Q: The target is succinylglutamate desuccinylase from Gammaproteobacteria: MLAENQPYSPISVFADEPMVMTRIYDAEVNLAVWNRSLARQVVDYAELLCQQSVALQLRSIVEPASTTQHLIDGLPDKTGRLDFVKDVAGLVEMFADLFELERVGIRLSIIDNTMCPRFHTDHLPCRLVTSYAGAATQWLPEATVDRSKLGAGAAGLPDHLSGIYCDPAMIQQLNTGDVALLKGDGWHGNSGYGIVHRSPAINIDEKRLLLTLDFAE

The starting nanobody, numbered sequentially along its chain, is: DVQLVESGGGLVQPGGSLRLSCAASGFISSIRAMGWFRQAPGKEREFIGAIRWRRGRTFYAVSVKGRFTISRDNSKNTLYLQMNSLRPEDTAVYYCAADDLPFFIGVESIEYWGQGTLVTVSS

Predicted structure:
Amino acid sequence: MLAENQPYSPISVFADEPMVMTRIYDAEVNLAVWNRSLARQVVDYAELLCQQSVALQLRSIVEPASTTQHLIDGLPDKTGRLDFVKDVAGLVEMFADLFELERVGIRLSIIDNTMCPRFHTDHLPCRLVTSYAGAATQWLPEATVDRSKLGAGAAGLPDHLSGIYCDPAMIQQLNTGDVALLKGDGWHGNSGYGIVHRSPAINIDEKRLLLTLDFAE
Amino acid sequence: DVQLVESGGGLVQPGGSLRLSCAASGFISSIRAMGWFRQAPGKEREFIGAIRWRRGRTFYAVSVKGRFTISRDNSKNTLYLQMNSLRPEDTAVYYCAADDLPFFIGVESIEYWGQGTLVTVSS
Repeated sequence: MLAENQPYSPISVFADEPMVMTRIYDAEVNLAVWNRSLARQVVDYAELLCQQSVALQLRSIVEPASTTQHLIDGLPDKTGRLDFVKDVAGLVEMFADLFELERVGIRLSIIDNTMCPRFHTDHLPCRLVTSYAGAATQWLPEATVDRSKLGAGAAGLPDHLSGIYCDPAMIQQLNTGDVALLKGDGWHGNSGYGIVHRSPAINIDEKRLLLTLDFAE
Repeated sequence: DVQLVESGGGLVQPGGSLRLSCAASGFISSIRAMGWFRQAPGKEREFIGAIRWRRGRTFYAVSVKGRFTISRDNSKNTLYLQMNSLRPEDTAVYYCAADDLPFFIGVESIEYWGQGTLVTVSS
């Protein structure tokens, strides 16, 4: 009779180097985070976008080489645009290289709604997220989450009542500017281990600038 | 079309090692990823690991991490699965798979499959 291996709990990895993103290929890693500080010009442009009265919802499928032009065409011509677009294009190139993609789905959105966010997993293989302004993504370490309360298991209750976590102090939150790869349930071999995350609640008159990169083929 | 032929299966004792091969032929230029799946009797087909075509990045199911290694030989268009520290629960038919998309989305979406090779781990 062979001894069975103990189940692994999915883990998260953090570093201040972009190479940490390659750790997403490790079977037990469901969250890889590159801690970084944004350049001042990027921060200033992102804050300028959030101060406008017109909502920004940019969605496109790009090849990495054409990303810069697509973003320039879709964003306000204000001081710092080129610095901002260069940062986004750099992330697109990294994401495409990491996953050998010919095309990448970009979503760049100003988030200003007050809807109550819910902890969930993504059904896709992997997603890149970063907040250029405002509060960043919240997540739950595996030891703190009751996965039976995801989706229908919440019985329609909000997160603070569903039992998905016992102690709200255990909720983790990324810093603005952090670049995260969120491994989903759609990654082969990762069903049931996707990183549990949600958008943070935002106050009235607060805005958030969120970039999401997805596989597009 | 792409044809995949597995070889190297057999009977092995617990704790032993075995190396599987998968020879690819046909329109192999369309392949974006290759990988291994297995199916134990009465169970659904299970993902083992895969390799991405351009840079050769590999990824594995948790159940086999540290024990199984995927490699390839581009000159022979051959994918390998090195299996170490084998256990009775590794007994299955092992399938080579190839996809013309950059990632395996699900078993039913994968374009090309081999016929399978049986691995039996028993004392």

A: All structures and outcomes here are computed predictions, with nothing measured in a lab.

Q: The first trial changes the binder's Arg54 to Gln and Pro102 to Ser. Does it lose affinity?

A: Yes, predicted affinity falls, and the starting design remains the current lead. Arg54 in CDR2 lies against target Glu100 and makes a backbone hydrogen bond to it, while Pro102 in CDR3 touches target Leu101 and Glu217. The variant has no reliable pose, so its new contacts are unknown.

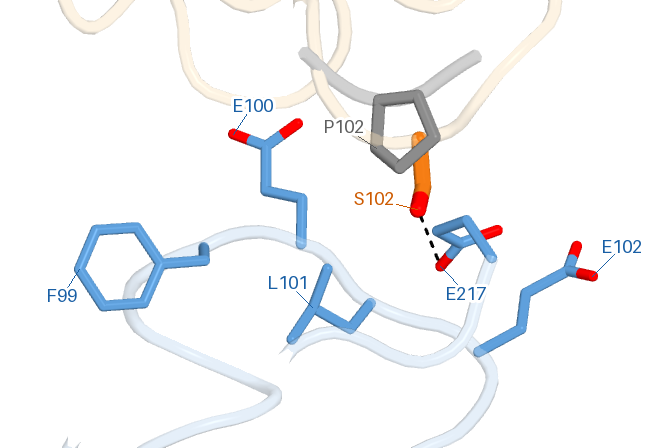
Pro102 to Ser near target Leu101, Glu102 and Glu217, with the old side chain gray, the new one orange and target residues blue. Throughout, dashed lines are the polar contacts of just the one model drawn; the description keeps to bonds found in a majority of the models.

Q: Do Ile28 to Thr, Ala33 to Ser and Arg52 to Leu make a better binder?

A: Yes, a far better one in the prediction, and it becomes the current lead. In CDR2, Arg52 hydrogen-bonds to the backbone of target Phe99 and touches Glu100. Leu52 gives up that bond and nestles against target Tyr25, Phe99 and Glu100. Elsewhere, binder Arg57 loses its salt bridge to target Asp97, and binder Pro102 its contact with target Glu217. Leucine plausibly suits this aromatic patch, though the two CDR1 substitutions may contribute even without steady target contacts.

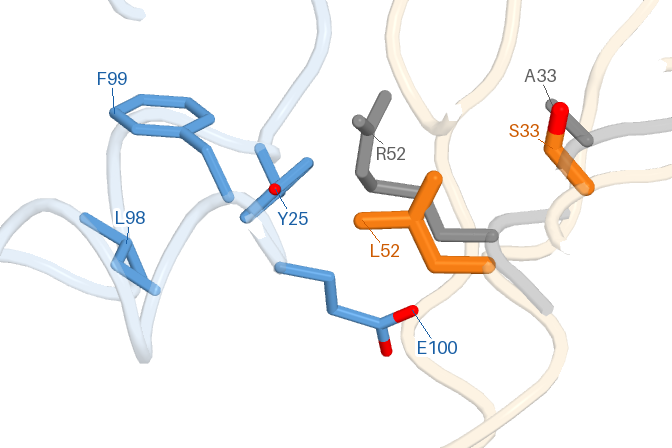
Arg52 to Leu and Ala33 to Ser, with target Tyr25, Leu98, Phe99 and Glu100.

Q: Are Arg57 to Leu, Thr58 to Leu and Ile105 to Asp an upgrade or a downgrade?

A: A large predicted downgrade. In CDR2, position 57 still rests on target Tyr25 and position 58 still grazes it. In CDR3, Ile105 sits against target Pro125, whereas Asp105 only brushes target His188. Binder Arg55 gains contact with target Glu100. Trading a hydrophobic contact for a charge may be the cost, but that substitution is not isolated.

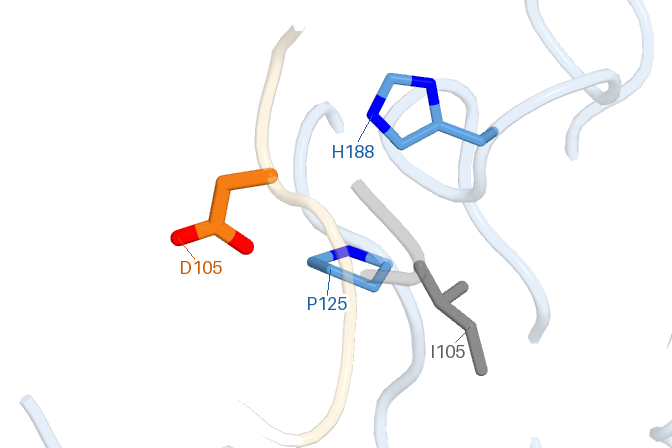
Ile105 to Asp near target Pro125 and His188, with the old binder laid onto the new pose.

Q: After Arg32 to Asp and Ile105 to Asn, how well does the nanobody bind?

A: Much less well, by prediction, and with no dependable pose. In the current lead, CDR1's Arg32 forms a salt bridge with target Glu102, which aspartate would probably repel. Asparagine also puts a polar group where Ile105 meets the nonpolar ring of target Pro125.

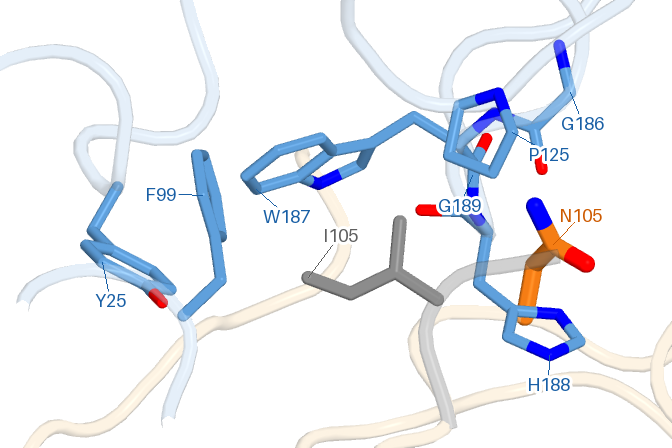
Ile105 to Asn, overlaid on the earlier pose near target Pro125, Trp187 and His188.

Q: Do Arg32 to Tyr, Phe59 to Leu and Ile105 to Tyr cost affinity?

A: Yes, predicted affinity drops sharply, and the variant cannot be placed with confidence. Tyr32 lacks the charge to pair with target Glu102, and Leu59 removes the CDR2 ring that lies against target Tyr25 and Trp187. Tyr105 may also be too bulky beside target Pro125. Any of these could contribute.

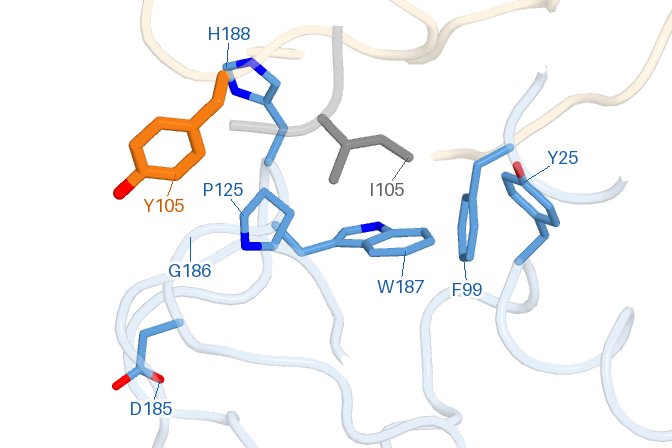
Ile105 to Tyr, overlaid on the earlier pose near target Phe99, Pro125 and Trp187.

Q: Is the version with Phe103 to Leu and Val107 to Glu better than the current lead?

A: No, they are predicted to be on par, so the current lead stays. In CDR3, Phe103 contacts target Phe215, while Leu103 reaches target Phe99 and Trp187 as well. Position 107 has no steady contact either way. Binder Arg54 gains a salt bridge to target Glu102, and binder Arg55 settles against target Glu100. The contacts do not explain why no gain follows.

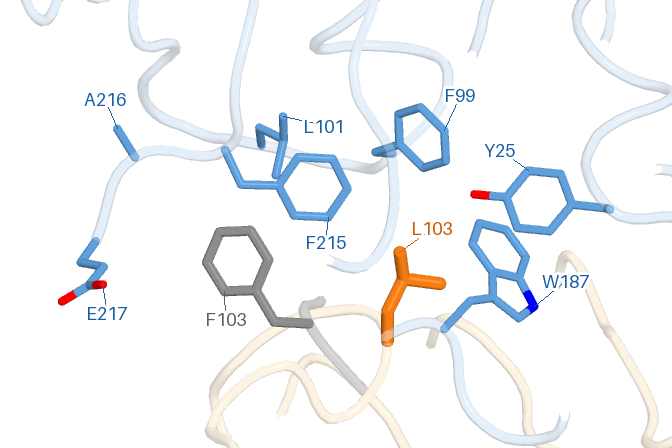
Phe103 to Leu among target Phe99, Trp187 and Phe215.

Q: Is Thr58 to Tyr with Phe104 to Asn an upgrade or a downgrade?

A: A steep computed downgrade, with no trustworthy pose. Thr58 only skims target Tyr25, and Phe104 in CDR3 makes a backbone hydrogen bond to target His188. Asparagine could make that bond too, so perhaps a hydrophobic side chain helps position the loop. The larger Tyr58 could also be responsible.

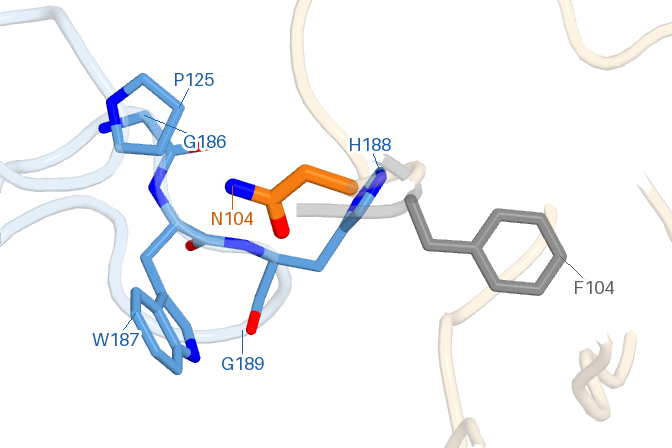
Phe104 to Asn, overlaid on the earlier pose near target Trp187 and His188.

Q: How well does it bind after Arg32 to Asn, Phe59 to Ile and Ile105 to Thr?

A: It is expected to bind far less well, and its pose is uncertain. The substitutions remove the charge facing target Glu102 and the aromatic ring on target Tyr25 and Trp187, and make the side chain at target Pro125 more polar. These three binder positions have now fared badly together with different replacements, but their separate effects remain unresolved.

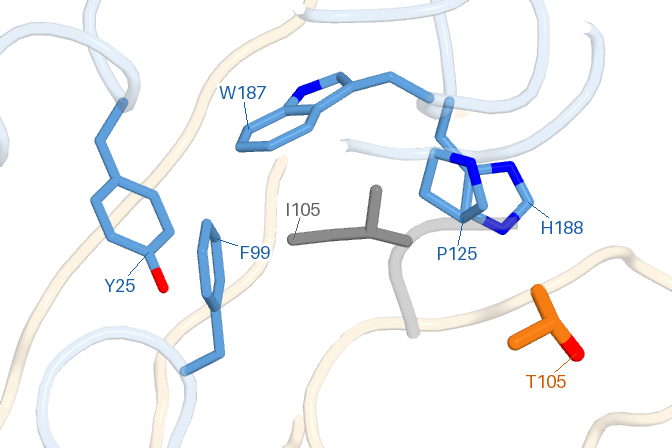
Ile105 to Thr, overlaid on the earlier pose near target Pro125, Trp187 and His188.

Q: Does the variant with Phe103 to Leu and Ile105 to Ala lose affinity?

A: No, it gains predicted affinity and becomes the current lead. Leu103 again adds target Phe99 and Trp187 to the Phe215 contact, and Ala105 meets target Phe215 where isoleucine meets Pro125. Binder Arg54 again gains a salt bridge to target Glu102, and binder Arg55 a contact with target Glu100. Since Leu103 brings no gain alongside Glu107, the small alanine may help CDR3 settle, or Glu107 may mask a benefit of leucine.

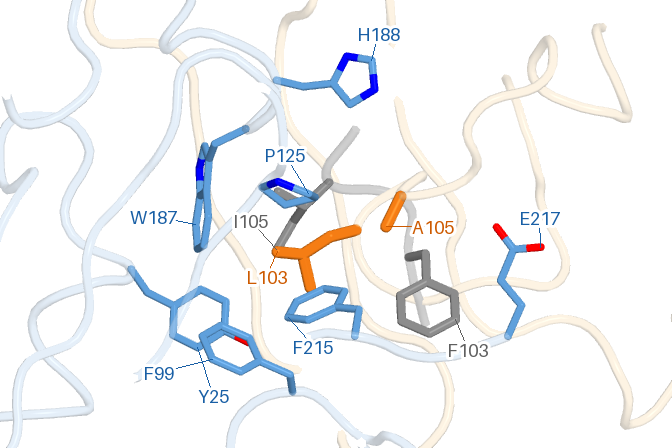
Phe103 to Leu and Ile105 to Ala, with target Phe99, Pro125, Trp187 and Phe215.

Q: Do Arg32 to Tyr, Arg55 to His and Leu101 to His give a better binder?

A: No, a far poorer one in the prediction, with no settled pose. Binder Arg32 pairs with target Glu102, while Arg55 in CDR2 pairs with target Asp97 and also contacts Glu100. Tyrosine and a mostly neutral histidine are unlikely to replace those salt bridges. The binder's Leu101, in CDR3, has no steady target contact to lose.

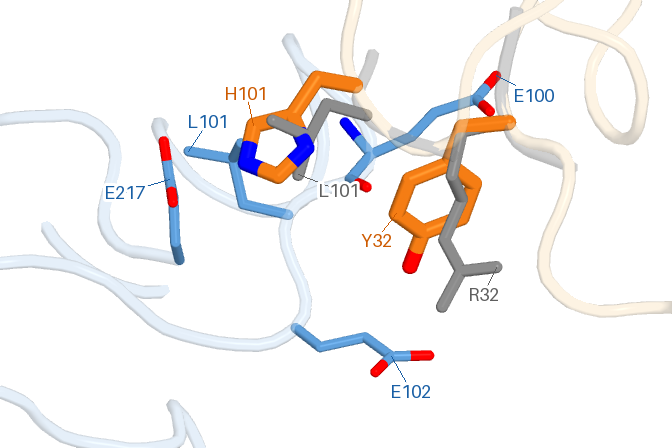
Binder Leu101 to His and Arg32 to Tyr, overlaid on the earlier pose near target Glu100, Glu102 and Glu217.

Q: Is Arg57 to Val with Phe104 to Gln an upgrade or a downgrade?

A: A large modelled downgrade, again without a reliable pose. Valine may be too short to reach target Tyr25 as Arg57 does. Glutamine, like asparagine earlier, puts a polar side chain on the residue whose backbone bonds to target His188. That suggests a preference for a hydrophobic residue at 104, though both trials include another substitution.

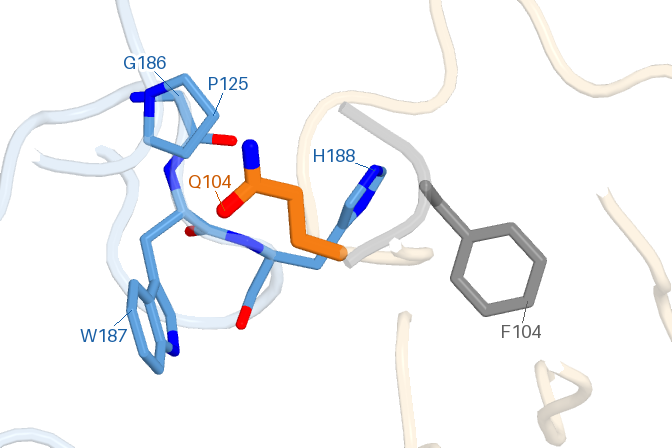
Phe104 to Gln, overlaid on the earlier pose near target Pro125, Trp187 and His188.

Q: After binder Leu101 to Lys and Leu103 to Ala, how well does it bind?

A: Less well, according to the prediction. Position 101 still makes no steady contact. Leu103 fits among target Phe99, Trp187 and Phe215, but Ala103 merely grazes target His188. Although binder Arg32 gains packing against target Glu102, alanine is probably too small to fill the aromatic patch.

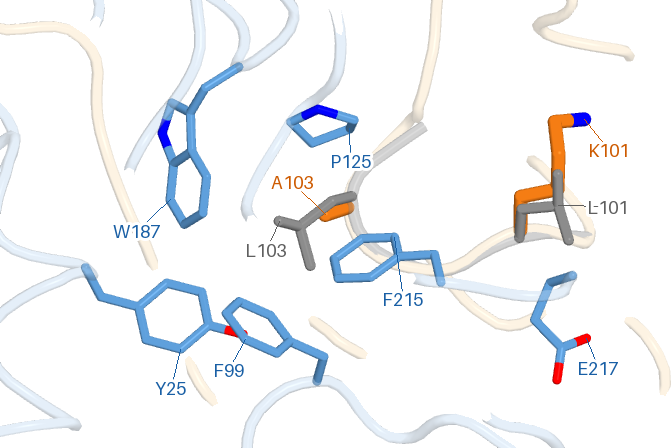
Binder Leu103 to Ala and Leu101 to Lys, with target Phe99, Trp187 and Phe215.

Q: Is affinity lost with binder Asp100 to Arg, Phe104 to Leu and Ser109 to Thr?

A: No, predicted affinity is about the same, and the current lead is kept. CDR3 positions 100 and 109 have no steady target contact before or after. Leu104 retains the backbone hydrogen bond to target His188, suggesting that a hydrophobic side chain can serve here without a ring. Binder Leu103 picks up target Tyr25, while binder Ala105 loses target Phe215.

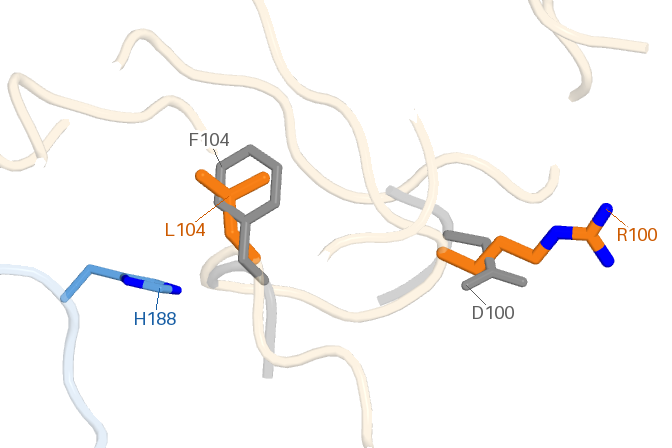
Binder Phe104 to Leu and Asp100 to Arg, with target His188.

Q: Is the version with Arg32 to Lys and Leu52 to Lys the better binder?

A: No, it is predicted to be much poorer. Lys32 keeps the positive charge but loses the salt bridge to target Glu102. Lys52 still touches target Glu100, but replaces leucine's packing with hydrogen bonds to target Tyr25 and the Phe99 backbone. The pose shifts: binder Arg54 loses its bonds to target Glu100 and Glu102, and binder Phe59 leaves target Trp187. Both lysine and arginine at 52 appear in designs that fare worse than their leucine counterparts, so nonpolar packing seems preferable there, though Lys32 may share the blame.

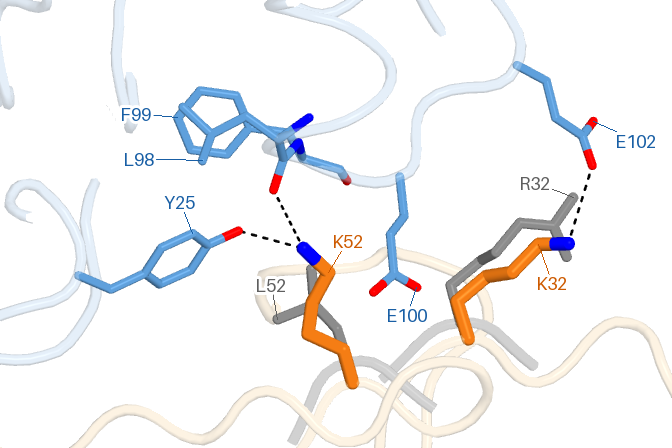
Leu52 to Lys and Arg32 to Lys, with target Tyr25, Phe99, Glu100 and Glu102.

Q: Are Arg55 to Tyr, Leu103 to Phe and Val107 to Asn an upgrade or a downgrade?

A: A predicted downgrade. Tyr55 keeps the backbone hydrogen bond and packing with target Glu100 but loses the salt bridge to target Asp97. Phe103 adds target Tyr25 and Pro125 to leucine's contacts, and position 107 goes from brushing target Glu217 to brushing His123 and Gly186. Binder Arg54 gains packing against target Glu100, while binder Leu52 loses target Phe99. The missing salt bridge is a plausible cause, and the larger ring at 103 may also crowd the patch.

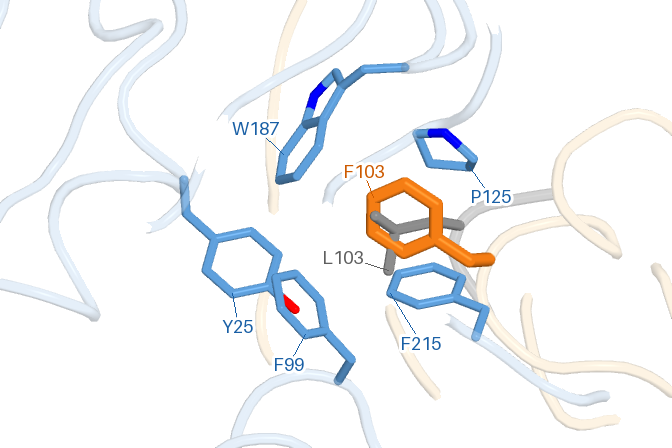
Leu103 to Phe among target Tyr25, Phe99, Pro125, Trp187 and Phe215.

Q: How well does it bind after Arg54 to Tyr and Gly56 to His?

A: Predicted binding is far weaker, and no clear pose emerges. Arg54 makes a backbone hydrogen bond to target Glu100 and a salt bridge to target Glu102, and tyrosine cannot supply that charge. Gly56 scarcely meets target Glu100, but its flexibility may help CDR2 turn, so either substitution could be costly.

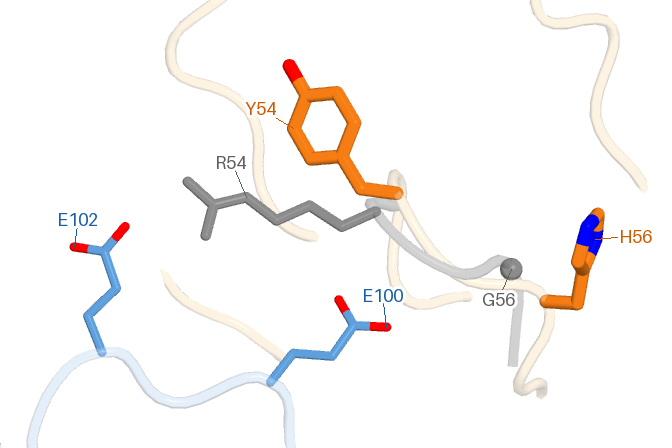
Arg54 to Tyr and Gly56 to His, overlaid on the earlier pose near target Glu100 and Glu102.

Q: Which design is best overall?

A: The one carrying Ile28 to Thr, Ala33 to Ser, Arg52 to Leu, Phe103 to Leu and Ile105 to Ala. It is predicted to bind far better than the start, with a confidently modelled interface. Its sequence is: DVQLVESGGGLVQPGGSLRLSCAASGFTSSIRSMGWFRQAPGKEREFIGAILWRRGRTFYAVSVKGRFTISRDNSKNTLYLQMNSLRPEDTAVYYCAADDLPLFAGVESIEYWGQGTLVTVSS

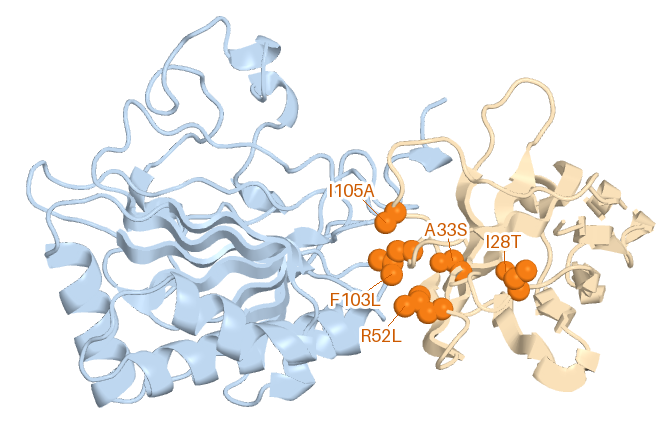
The whole final complex, with the target pale blue, the binder pale orange and side chains that differ from the start as orange spheres.

Q: What does this target want from a binder?

A: The predictions favor arginines facing its acidic stretch: binder Arg32 and Arg54 at target Glu102, and binder Arg55 at target Asp97, supported by backbone hydrogen bonds to target Glu100.

Against the target's aromatic Tyr25, Phe99, Trp187 and Phe215, they favor nonpolar binder side chains: leucines at 52 and 103, phenylalanine at 59 and a small alanine at 105, with Arg57 resting alongside. Phenylalanine or leucine serves at binder position 104, whose backbone bonds to target His188. The framework contacts, never varied here, place Phe37 and Phe47 on target His188, Val62 on target Tyr8 and Ala27, and Lys65 at target Glu28.

The predictions disfavor replacing those arginines, putting a positive charge at 52, shrinking 103 to alanine, or making 104 or 105 polar. Because every trial combines substitutions, each of these preferences is an inference.